# A minibinder against a CinA domain

An arginine stood on one of the target's helices, next to the edge of a beta sheet, offering both a charged tip and a long stem to pack against. The target was a CinA C-terminal domain-containing protein from Pseudomonadota, and its partner was an 81-residue minibinder. All structures and binding effects described here came from computation, and none was measured.

The target sequence: MQSVEQVVSFLEKYQLSLVTAESCTGGMMASLLAGVPGCGAVLDRGYVAYSPEAKQQCLGVDPGTIARYGLTSEEVAREMALGALDNSEANVALANTGLAEAEGEMDGLVCFACAMLMDGEPWVVSEHLRFDGERNQVREAAARHGLLQLPYYYERLRQAVAAKLPIEAAGG

The starting binder: MIVRGGGLLFEFRHGGRSLAARRLPDSDLQLVVEVDEDDSPTEASEKIREAEKDPSLAEVLSDEEVQELLDEAAEEAEAAR

Backbone model:
Amino acid sequence: MQSVEQVVSFLEKYQLSLVTAESCTGGMMASLLAGVPGCGAVLDRGYVAYSPEAKQQCLGVDPGTIARYGLTSEEVAREMALGALDNSEANVALANTGLAEAEGEMDGLVCFACAMLMDGEPWVVSEHLRFDGERNQVREAAARHGLLQLPYYYERLRQAVAAKLPIEAAGG
Amino acid sequence: MIVRGGGLLFEFRHGGRSLAARRLPDSDLQLVVEVDEDDSPTEASEKIREAEKDPSLAEVLSDEEVQELLDEAAEEAEAAR
């Protein structure tokens, strides 16, 4: 996926309603989408949650997960995405949590998660990446990366969901 | 802008087993671990994290082998509908 406009078209094509949950990108994923005419059909809402308390209160992130794995972890990103789904009208969520500027190995580390609902059951994929550059370059690159990866995340989620559907679900 | 990471972490089912998979850094190989059907996404992520520390807890499969598992599982689910 090469542009945010194409991401909006992708969401329209698959009848997806997106919620975003952002930390260091500060709402930039939502803002990039909002810059595309017609985004109101695909963007439900966006959360910006920097503090541990905000992640817990707004997105239901387990404080134990934060304590065990830290704020910048795939585990926290996955819970942010799930919480965003639970607290919105969306059927797909995209979250990130990261350190746009830090010392050592954590510098530029951003964790991403994408979650979707299938028959009321949430499914999640995640990754982490390290971005080079100054703080705002990292924030910009991370926001674009998450959005441009959305069709790939969604495709992998669809494959995983198709592989898990229980044979006896329809009982009736 | 250089991107380096562990690759995509995801969960799926195959042959009645619940599995989690993650690509190894700079490789065409993935760690695949069995998870419990009732595991939350966070618990599944924890099991992969442990296998990253102790590879004896996981199978190591190629990207192609993982895709074959996904294709087989999707075919099984489709046939069962």
């Amino acid at each position: 996926m090469q542009s945010v406009e194409q991401v909006v078209s992708f969401l329209e094509k698959y009848q997806l309603s997106l919620v975003t949950a952002e930390s260091c990108t500060g709402g930039m994923m939502a803002s990039l989408l909002a810059g595309v005419p017609g985004c109101g059909a695909v963007l439900d809402r966006g959360y910006v949650a920097y503090s541990p308390e905000a992640k817990q209160q707004c997105l239901g992130v387990d404080p134990g997960t934060i304590a065990r794995y830290g704020l910048t972890s795939e585990e926290v990103a996955r819970e942010m995405a799930l919480g965003a789904l639970d607290n919105s009208e969306a059927n797909v969520a995209l979250a990130n949590t990261g350190l746009a500027e830090a010392e050592g190995e954590m510098d530029g580390l951003v964790c991403f998660a994408c979650a979707m609902l299938m028959d009321g059951e949430p499914w999640v994929v995640s990754e982490h990446l390290r971005f080079d550059g100054e703080r705002n370059q990292v924030r910009e690159a991370a926001a674009r990366h998450g959005l441009l990866q959305l069709p790939y995340y969604y495709e992998r989620l669809r494959q995983a969901v198709a592989a898990k559907l229980p044979i006896e679900a329809a009982g009736g | 802008m250089i991107v380096r990471g562990g690759g995509l972490l995801f969960e799926f089912r195959h042959g009645g087993r619940s599995l989690a998979a993650r690509r190894l850094p700079d490789s065409d190989l993935q760690l695949v671990v069995e998870v419990d059907e009732d595991d939350s996404p966070t618990e599944a992520s924890e099991k992969i994290r442990e296998a990253e520390k102790d590879p004896s807890l996981a199978e190591v499969l190629s990207d192609e082998e993982v895709q074959e598992l996904l294709d087989e599982a999707a075919e099984e689910a489709e046939a069962a509908r």

Each candidate made two replacements in the parent, meaning the best binder so far. Replaced residues always belonged to the binder.

## The strand edge and its flanks

We began with Glu11 to Leu and Arg81 to Lys, and the modelled interaction got weaker. On the binder's first strand, Glu11 had formed a salt bridge with that target arginine, Arg78, which leucine could not do. Binder Arg81 had no steady partner. The lost charge was a plausible culprit, but the candidate could not be placed reliably on the target, and the parent stayed.

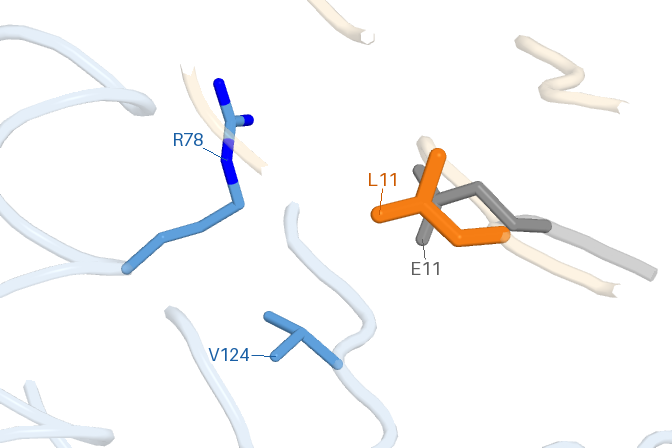
Glu11 to Leu is shown near target Arg78 and Val124, with the old side chain gray, the new one orange and target residues blue. Only one of the repeated predictions is pictured each time, with dashes for its possible hydrogen bonds; the text goes by what most predictions agree on, which may be fewer bonds.

Leu8 to Asn with Ser45 to Gly also weakened the predicted interaction and was dropped. The binder's loop leucine had nestled among target residues including Val125, Tyr152 and Tyr153, while Ser45, on its first helix, had hydrogen-bonded to target Glu75. No dependable pose emerged. A polar amide probably suited that greasy patch poorly, and glycine had no hydroxyl to offer.

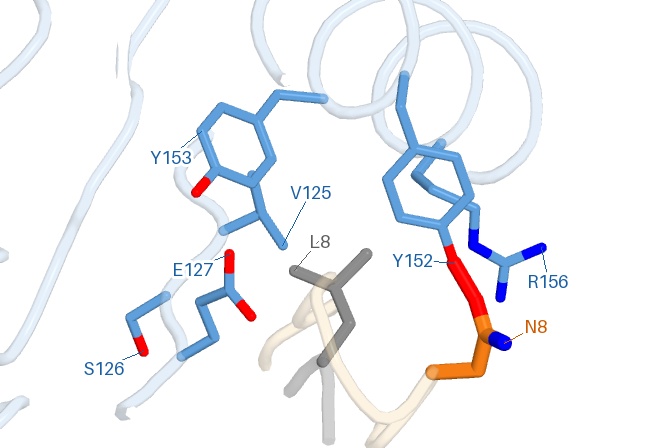
Leu8 to Asn is shown among target Val125, Tyr152, Tyr153 and Arg156.

With Arg4 to Pro and Leu9 to Trp, the modelled interaction became much stronger, giving us a new parent. Tryptophan kept the strand's backbone hydrogen bonds to target Ser126 and Arg78, still lay against that arginine, and also reached target Glu74 and Glu75. Proline gave up a loop backbone bond to target Arg130. The binder shifted, bringing its Thr42 onto target Arg68 and costing its Pro41 several contacts. The broad indole ring offered a likely explanation, although proline may have helped by stiffening the loop.

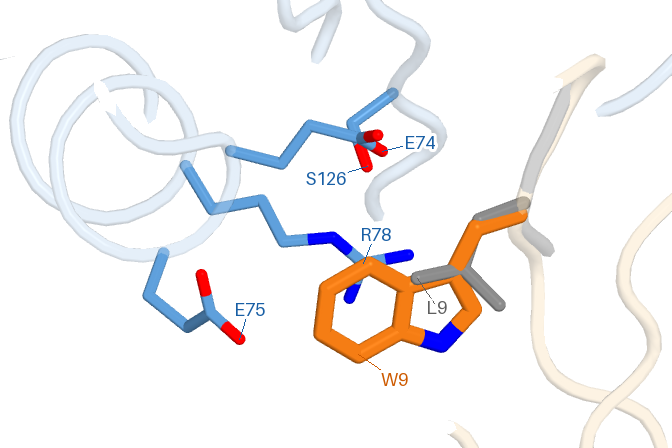
Leu9 to Trp is shown beside target Glu74, Glu75, Arg78 and Ser126.

Ala73 to His and Ala77 to Leu left the predicted interaction much weaker. Both sat on the binder's second helix, where Ala73 had rested on target Ala163 and Ala77 had grazed target Ala162 and Lys164. Perhaps there was no room for larger side chains, though the pose was too uncertain to tell. Neither was kept.

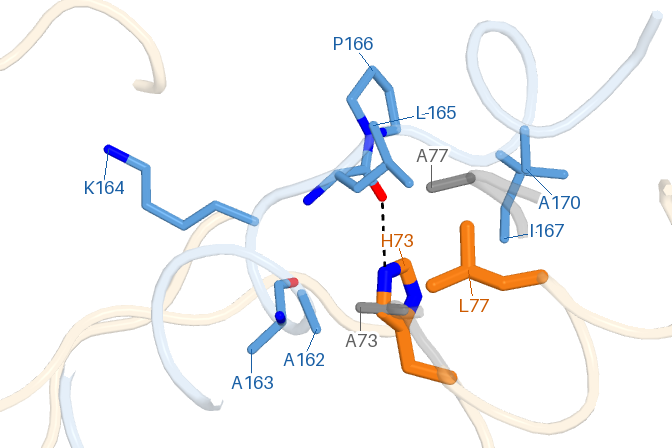
Ala73 to His and Ala77 to Leu are shown along target Ala162 through Ile167.

A much weaker modelled interaction also followed Trp9 to Asn with Glu46 to Arg, so the parent stood. The candidate found no reliable placement. Asparagine lacked the ring that had covered target Arg78. On the binder's first helix, Glu46 had made a salt bridge to target Arg68 and a hydrogen bond to target Tyr69, so reversing its charge could have introduced repulsion.

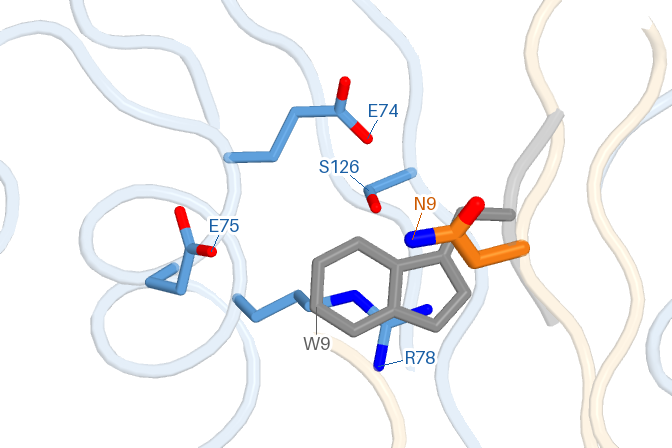
Trp9 to Asn is laid onto the parent's pose beside target Glu74, Glu75, Arg78 and Ser126.

## The target's C-terminal helix and tail

Val3 to Pro with Glu76 to Leu strengthened the modelled interaction, and both went forward. In the binder's opening loop, valine had only brushed target Leu129 and Arg130, whereas proline packed against target Tyr152, a common pairing of rings. Leucine skimmed target Leu165, where glutamate had made no steady contact. Binder Ala77 also settled onto that target leucine, while binder Leu8 lost target Arg156. Either new nonpolar patch could have contributed.

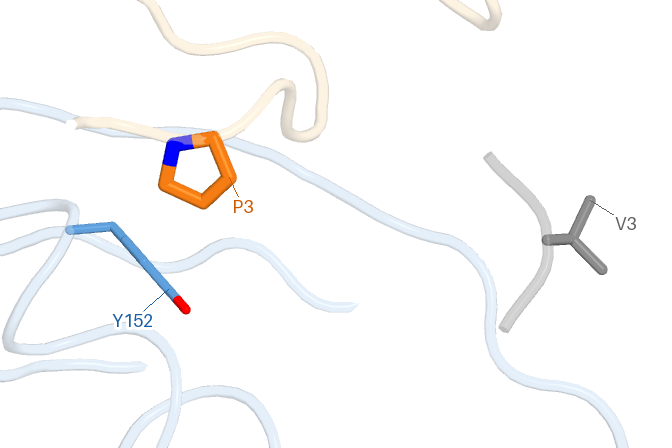
Val3 to Pro is shown at target Tyr152, with the old binder laid onto the new pose.

Next came Arg13 to Gln and Ala73 to Gly, and the predicted interaction grew stronger, making this the parent. On the first strand, glutamine preserved arginine's packing against target Lys164 and added a hydrogen bond to the backbone of target Leu165. Removing a positive charge beside lysine may also have helped. Glycine merely grazed target Ala162 and Ala163, perhaps leaving room for the helix to settle. Elsewhere, binder Leu8 regained target Arg156, and binder Trp9 left target Glu74 and Glu75.

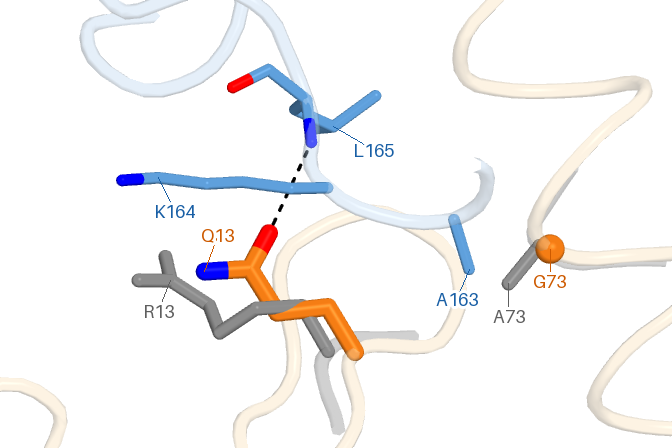
Arg13 to Gln and Ala73 to Gly are shown near target Ala163, Lys164 and Leu165.

Leu70 to Ile with Leu76 to Ile weakened the modelled interaction sharply and was discarded. Binder Leu70 had lain against target Arg156 and Gln159, but in the shifted pose isoleucine met target Ala163 instead. Position 76 lost its light touch on target Leu165. Isoleucine's branch next to the backbone may have fitted the binder's second helix less well.

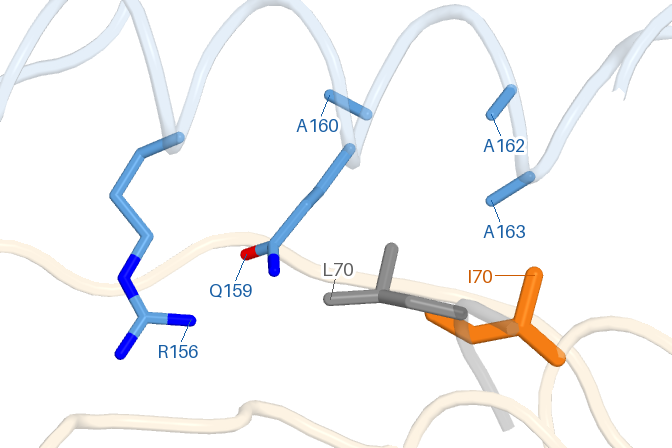
Leu70 to Ile is shown near target Arg156, Gln159 and Ala163.

After Pro3 to Val and Phe10 to Leu, the predicted interaction was much weaker, and we kept the parent. Valine lost the contact with target Tyr152, consistent with the earlier comparison at this position. On the strand, leucine still reached target Val125 and Arg156, though presumably with less surface than phenylalanine. Binder Leu70 also slipped off that arginine.

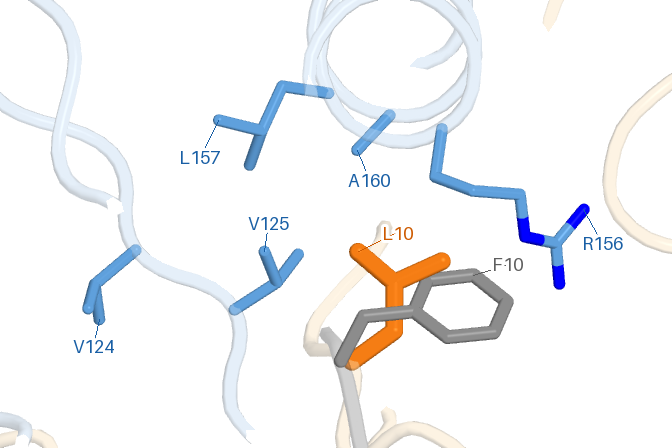
Phe10 to Leu is shown beside target Val125, Arg156 and Ala160.

## The rim of the interface

Met1 to Gln and Pro4 to Lys left the modelled interaction essentially unchanged, so neither was adopted. Position 1 had no lasting contact either way. Binder Pro4 had by now come to rest on target His145, while lysine only brushed target Leu129. That proline contact therefore seemed dispensable.

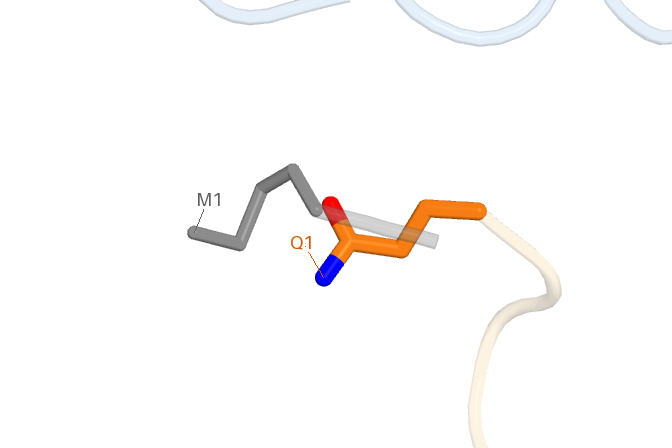
Met1 to Gln is shown with the old binder laid onto the new pose and no target residue near enough to draw.

Arg22 to Asn together with Arg49 to Thr made the predicted interaction far weaker, and the parent remained. From the binder's second strand, Arg22 had formed a salt bridge with target Glu74. From its first helix, Arg49 had paired with target Glu75 and leaned on target Tyr69. Short, neutral side chains probably could not serve this acidic patch, and no trustworthy pose was found.

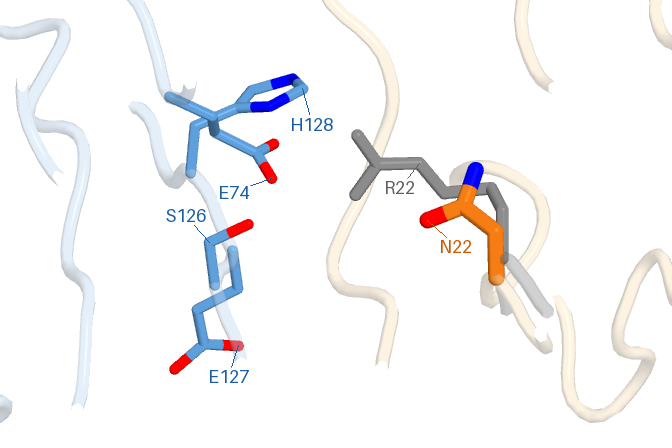
Arg22 to Asn is laid onto the parent's pose near target Glu74 and Ser126 through His128.

The candidate carrying Gly15 to Leu and Ala77 to Val had a much weaker modelled interaction and was set aside. The loop glycine had grazed target Leu165, but leucine found no steady partner. Binder Ala77 had fitted against target Ala163 and Leu165, whereas valine only skimmed target Ala162 and Ile167. The binder moved, and its Gln13, Ser45 and Glu46 lost hydrogen bonds, suggesting that local bulk could disturb distant contacts.

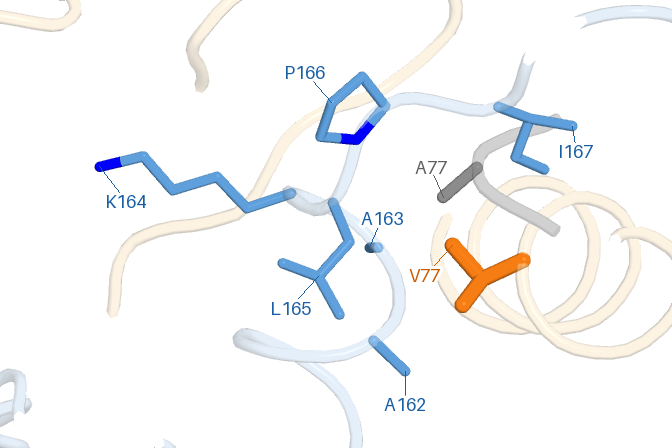
Ala77 to Val is shown near target Ala162, Ala163, Leu165 and Ile167.

Glu11 to Arg with Gly73 to Asp greatly weakened the predicted interaction and went no further. In this parent, Glu11 only brushed target Trp123 and Ala160, so its original salt bridge could not account for the result. Aspartate may have been awkward beside target Ala162 and Ala163, but without a reliable pose the cause stayed unclear.

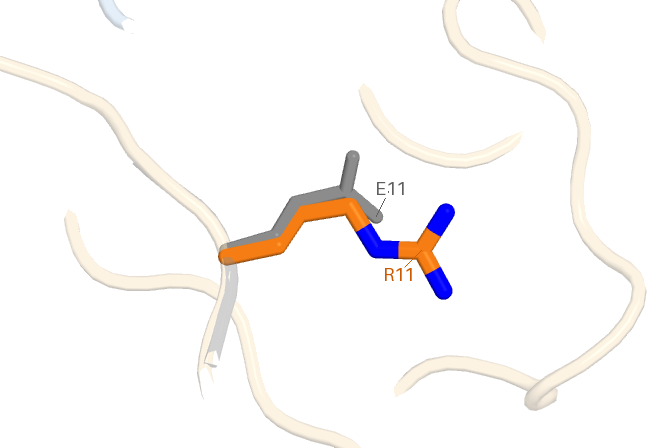
Glu11 to Arg is shown with no target residue close enough to draw.

## The packing faces and neighbouring helices

For Leu8 to Ile with Arg81 to Gln, the modelled interaction was weaker, leaving the parent in place. Isoleucine held target Val125 and Tyr152 but lost Tyr153 and Arg156, so shape apparently mattered as well as greasiness. At the binder's end, glutamine packed against target Pro166 as arginine had, although binder Ala80 lost its contact there.

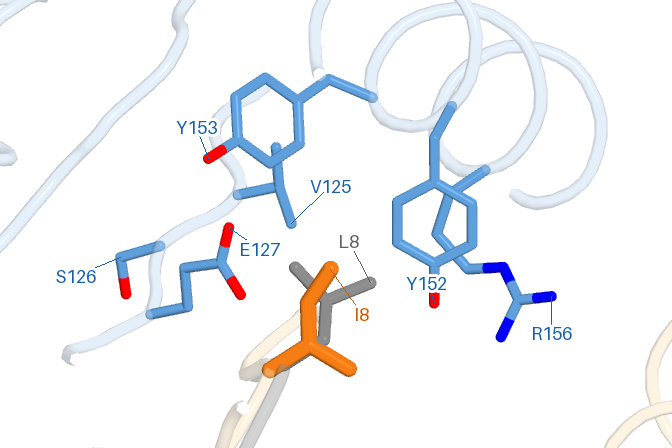
Leu8 to Ile is shown among target Val125, Tyr152, Tyr153 and Arg156.

Trp9 to Tyr and Leu70 to Tyr produced a much weaker predicted interaction and were not retained. Binder Tyr9 kept the backbone bond to target Ser126 but no longer covered target Arg78. Binder Tyr70 gained hydrogen bonds to target Gln159 and the backbone of target Glu155 and Arg156. Yet the pose shifted, and binder Gln13 and Ala77 lost contacts with target Leu165. The new bonds apparently did not repay those losses.

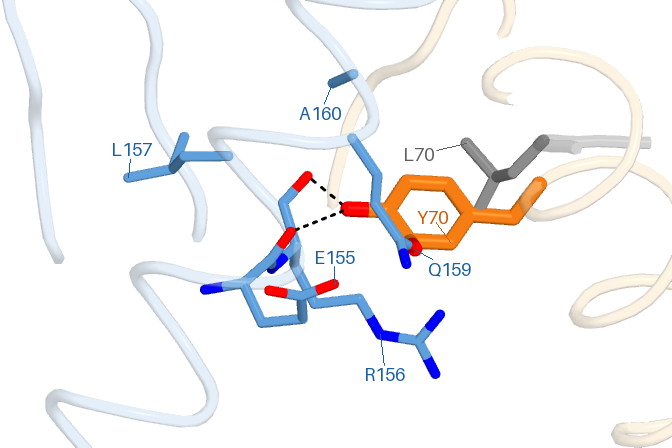
Leu70 to Tyr is shown beside target Glu155, Arg156, Gln159 and Ala160.

With Glu46 to Ser and Ala74 to Asp, the modelled interaction got much weaker, and the parent was kept. Serine made only a hydrogen bond to target Arg68, giving up the salt bridge and the bond to target Tyr69. Aspartate still touched target Ala162, but set a charge against a nonpolar residue. The binder shifted, pulling its Ala77 off target Ala163 and Leu165. Any relief from removing a negative charge near target Glu75 seemed to be outweighed.

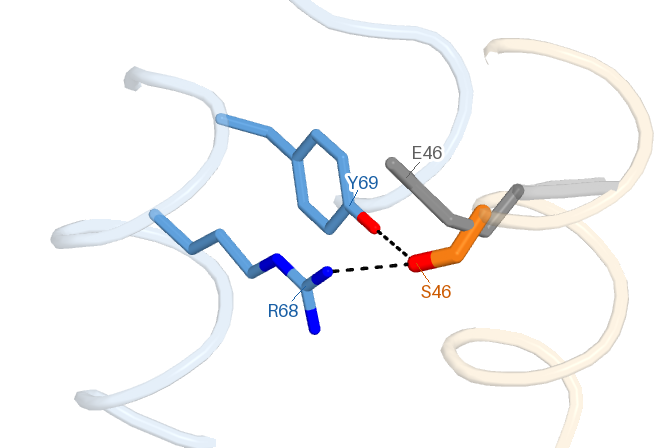
Glu46 to Ser is shown beside target Arg68 and Tyr69.

Leu8 to Phe with Glu11 to Ile made the predicted interaction far weaker, and neither went forward. No convincing placement emerged. Phenylalanine may have crowded leucine's niche beside target Tyr152 and Tyr153. However, every candidate that replaced binder Glu11 had lacked a reliable pose, so that residue may have mattered more than its faint contacts suggested.

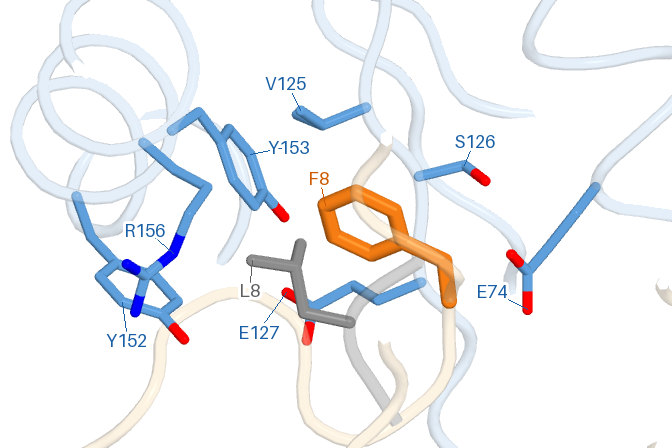
Leu8 to Phe is laid onto the parent's pose among target Val125, Tyr152, Tyr153 and Arg156.

## The whole interface

The best design carried Val3 to Pro, Arg4 to Pro, Leu9 to Trp, Arg13 to Gln, Ala73 to Gly and Glu76 to Leu. Its modelled interaction was much stronger than the starting binder's, and its interface was predicted with confidence.

Its sequence: MIPPGGGLWFEFQHGGRSLAARRLPDSDLQLVVEVDEDDSPTEASEKIREAEKDPSLAEVLSDEEVQELLDEGAELAEAAR

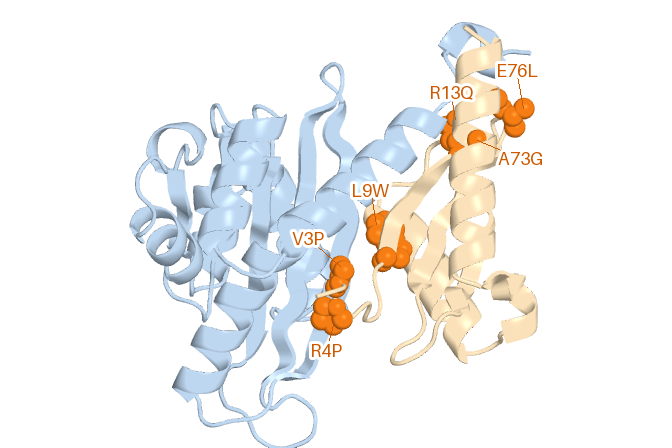
The whole final complex is shown with the target pale blue, the binder pale orange and side chains that differ from the start as orange spheres.

So what did this target want? Because replacements came in pairs, preferences at single positions remained inferences. At the centre, the predictions favored a binder strand bonded to the backbone of target Ser126, with a broad tryptophan at position 9 over target Arg78. Nearby, they favored proline at 3, leucine at 8 and 70, and phenylalanine at 10, covering the surface around target Val125, Tyr152 and Arg156.

On the charged flank, they favored complementary partners: binder Arg22 and Arg49 for target Glu74 and Glu75, and binder Glu46 for target Arg68. Toward the target's tail, they favored a neutral hydrogen-bonding glutamine at binder position 13 and small residues at 73, 74 and 77. They argued against adding bulk or charge to that helix face, removing the salt bridges, reshaping the well-seated leucines and, less explicably, replacing binder Glu11.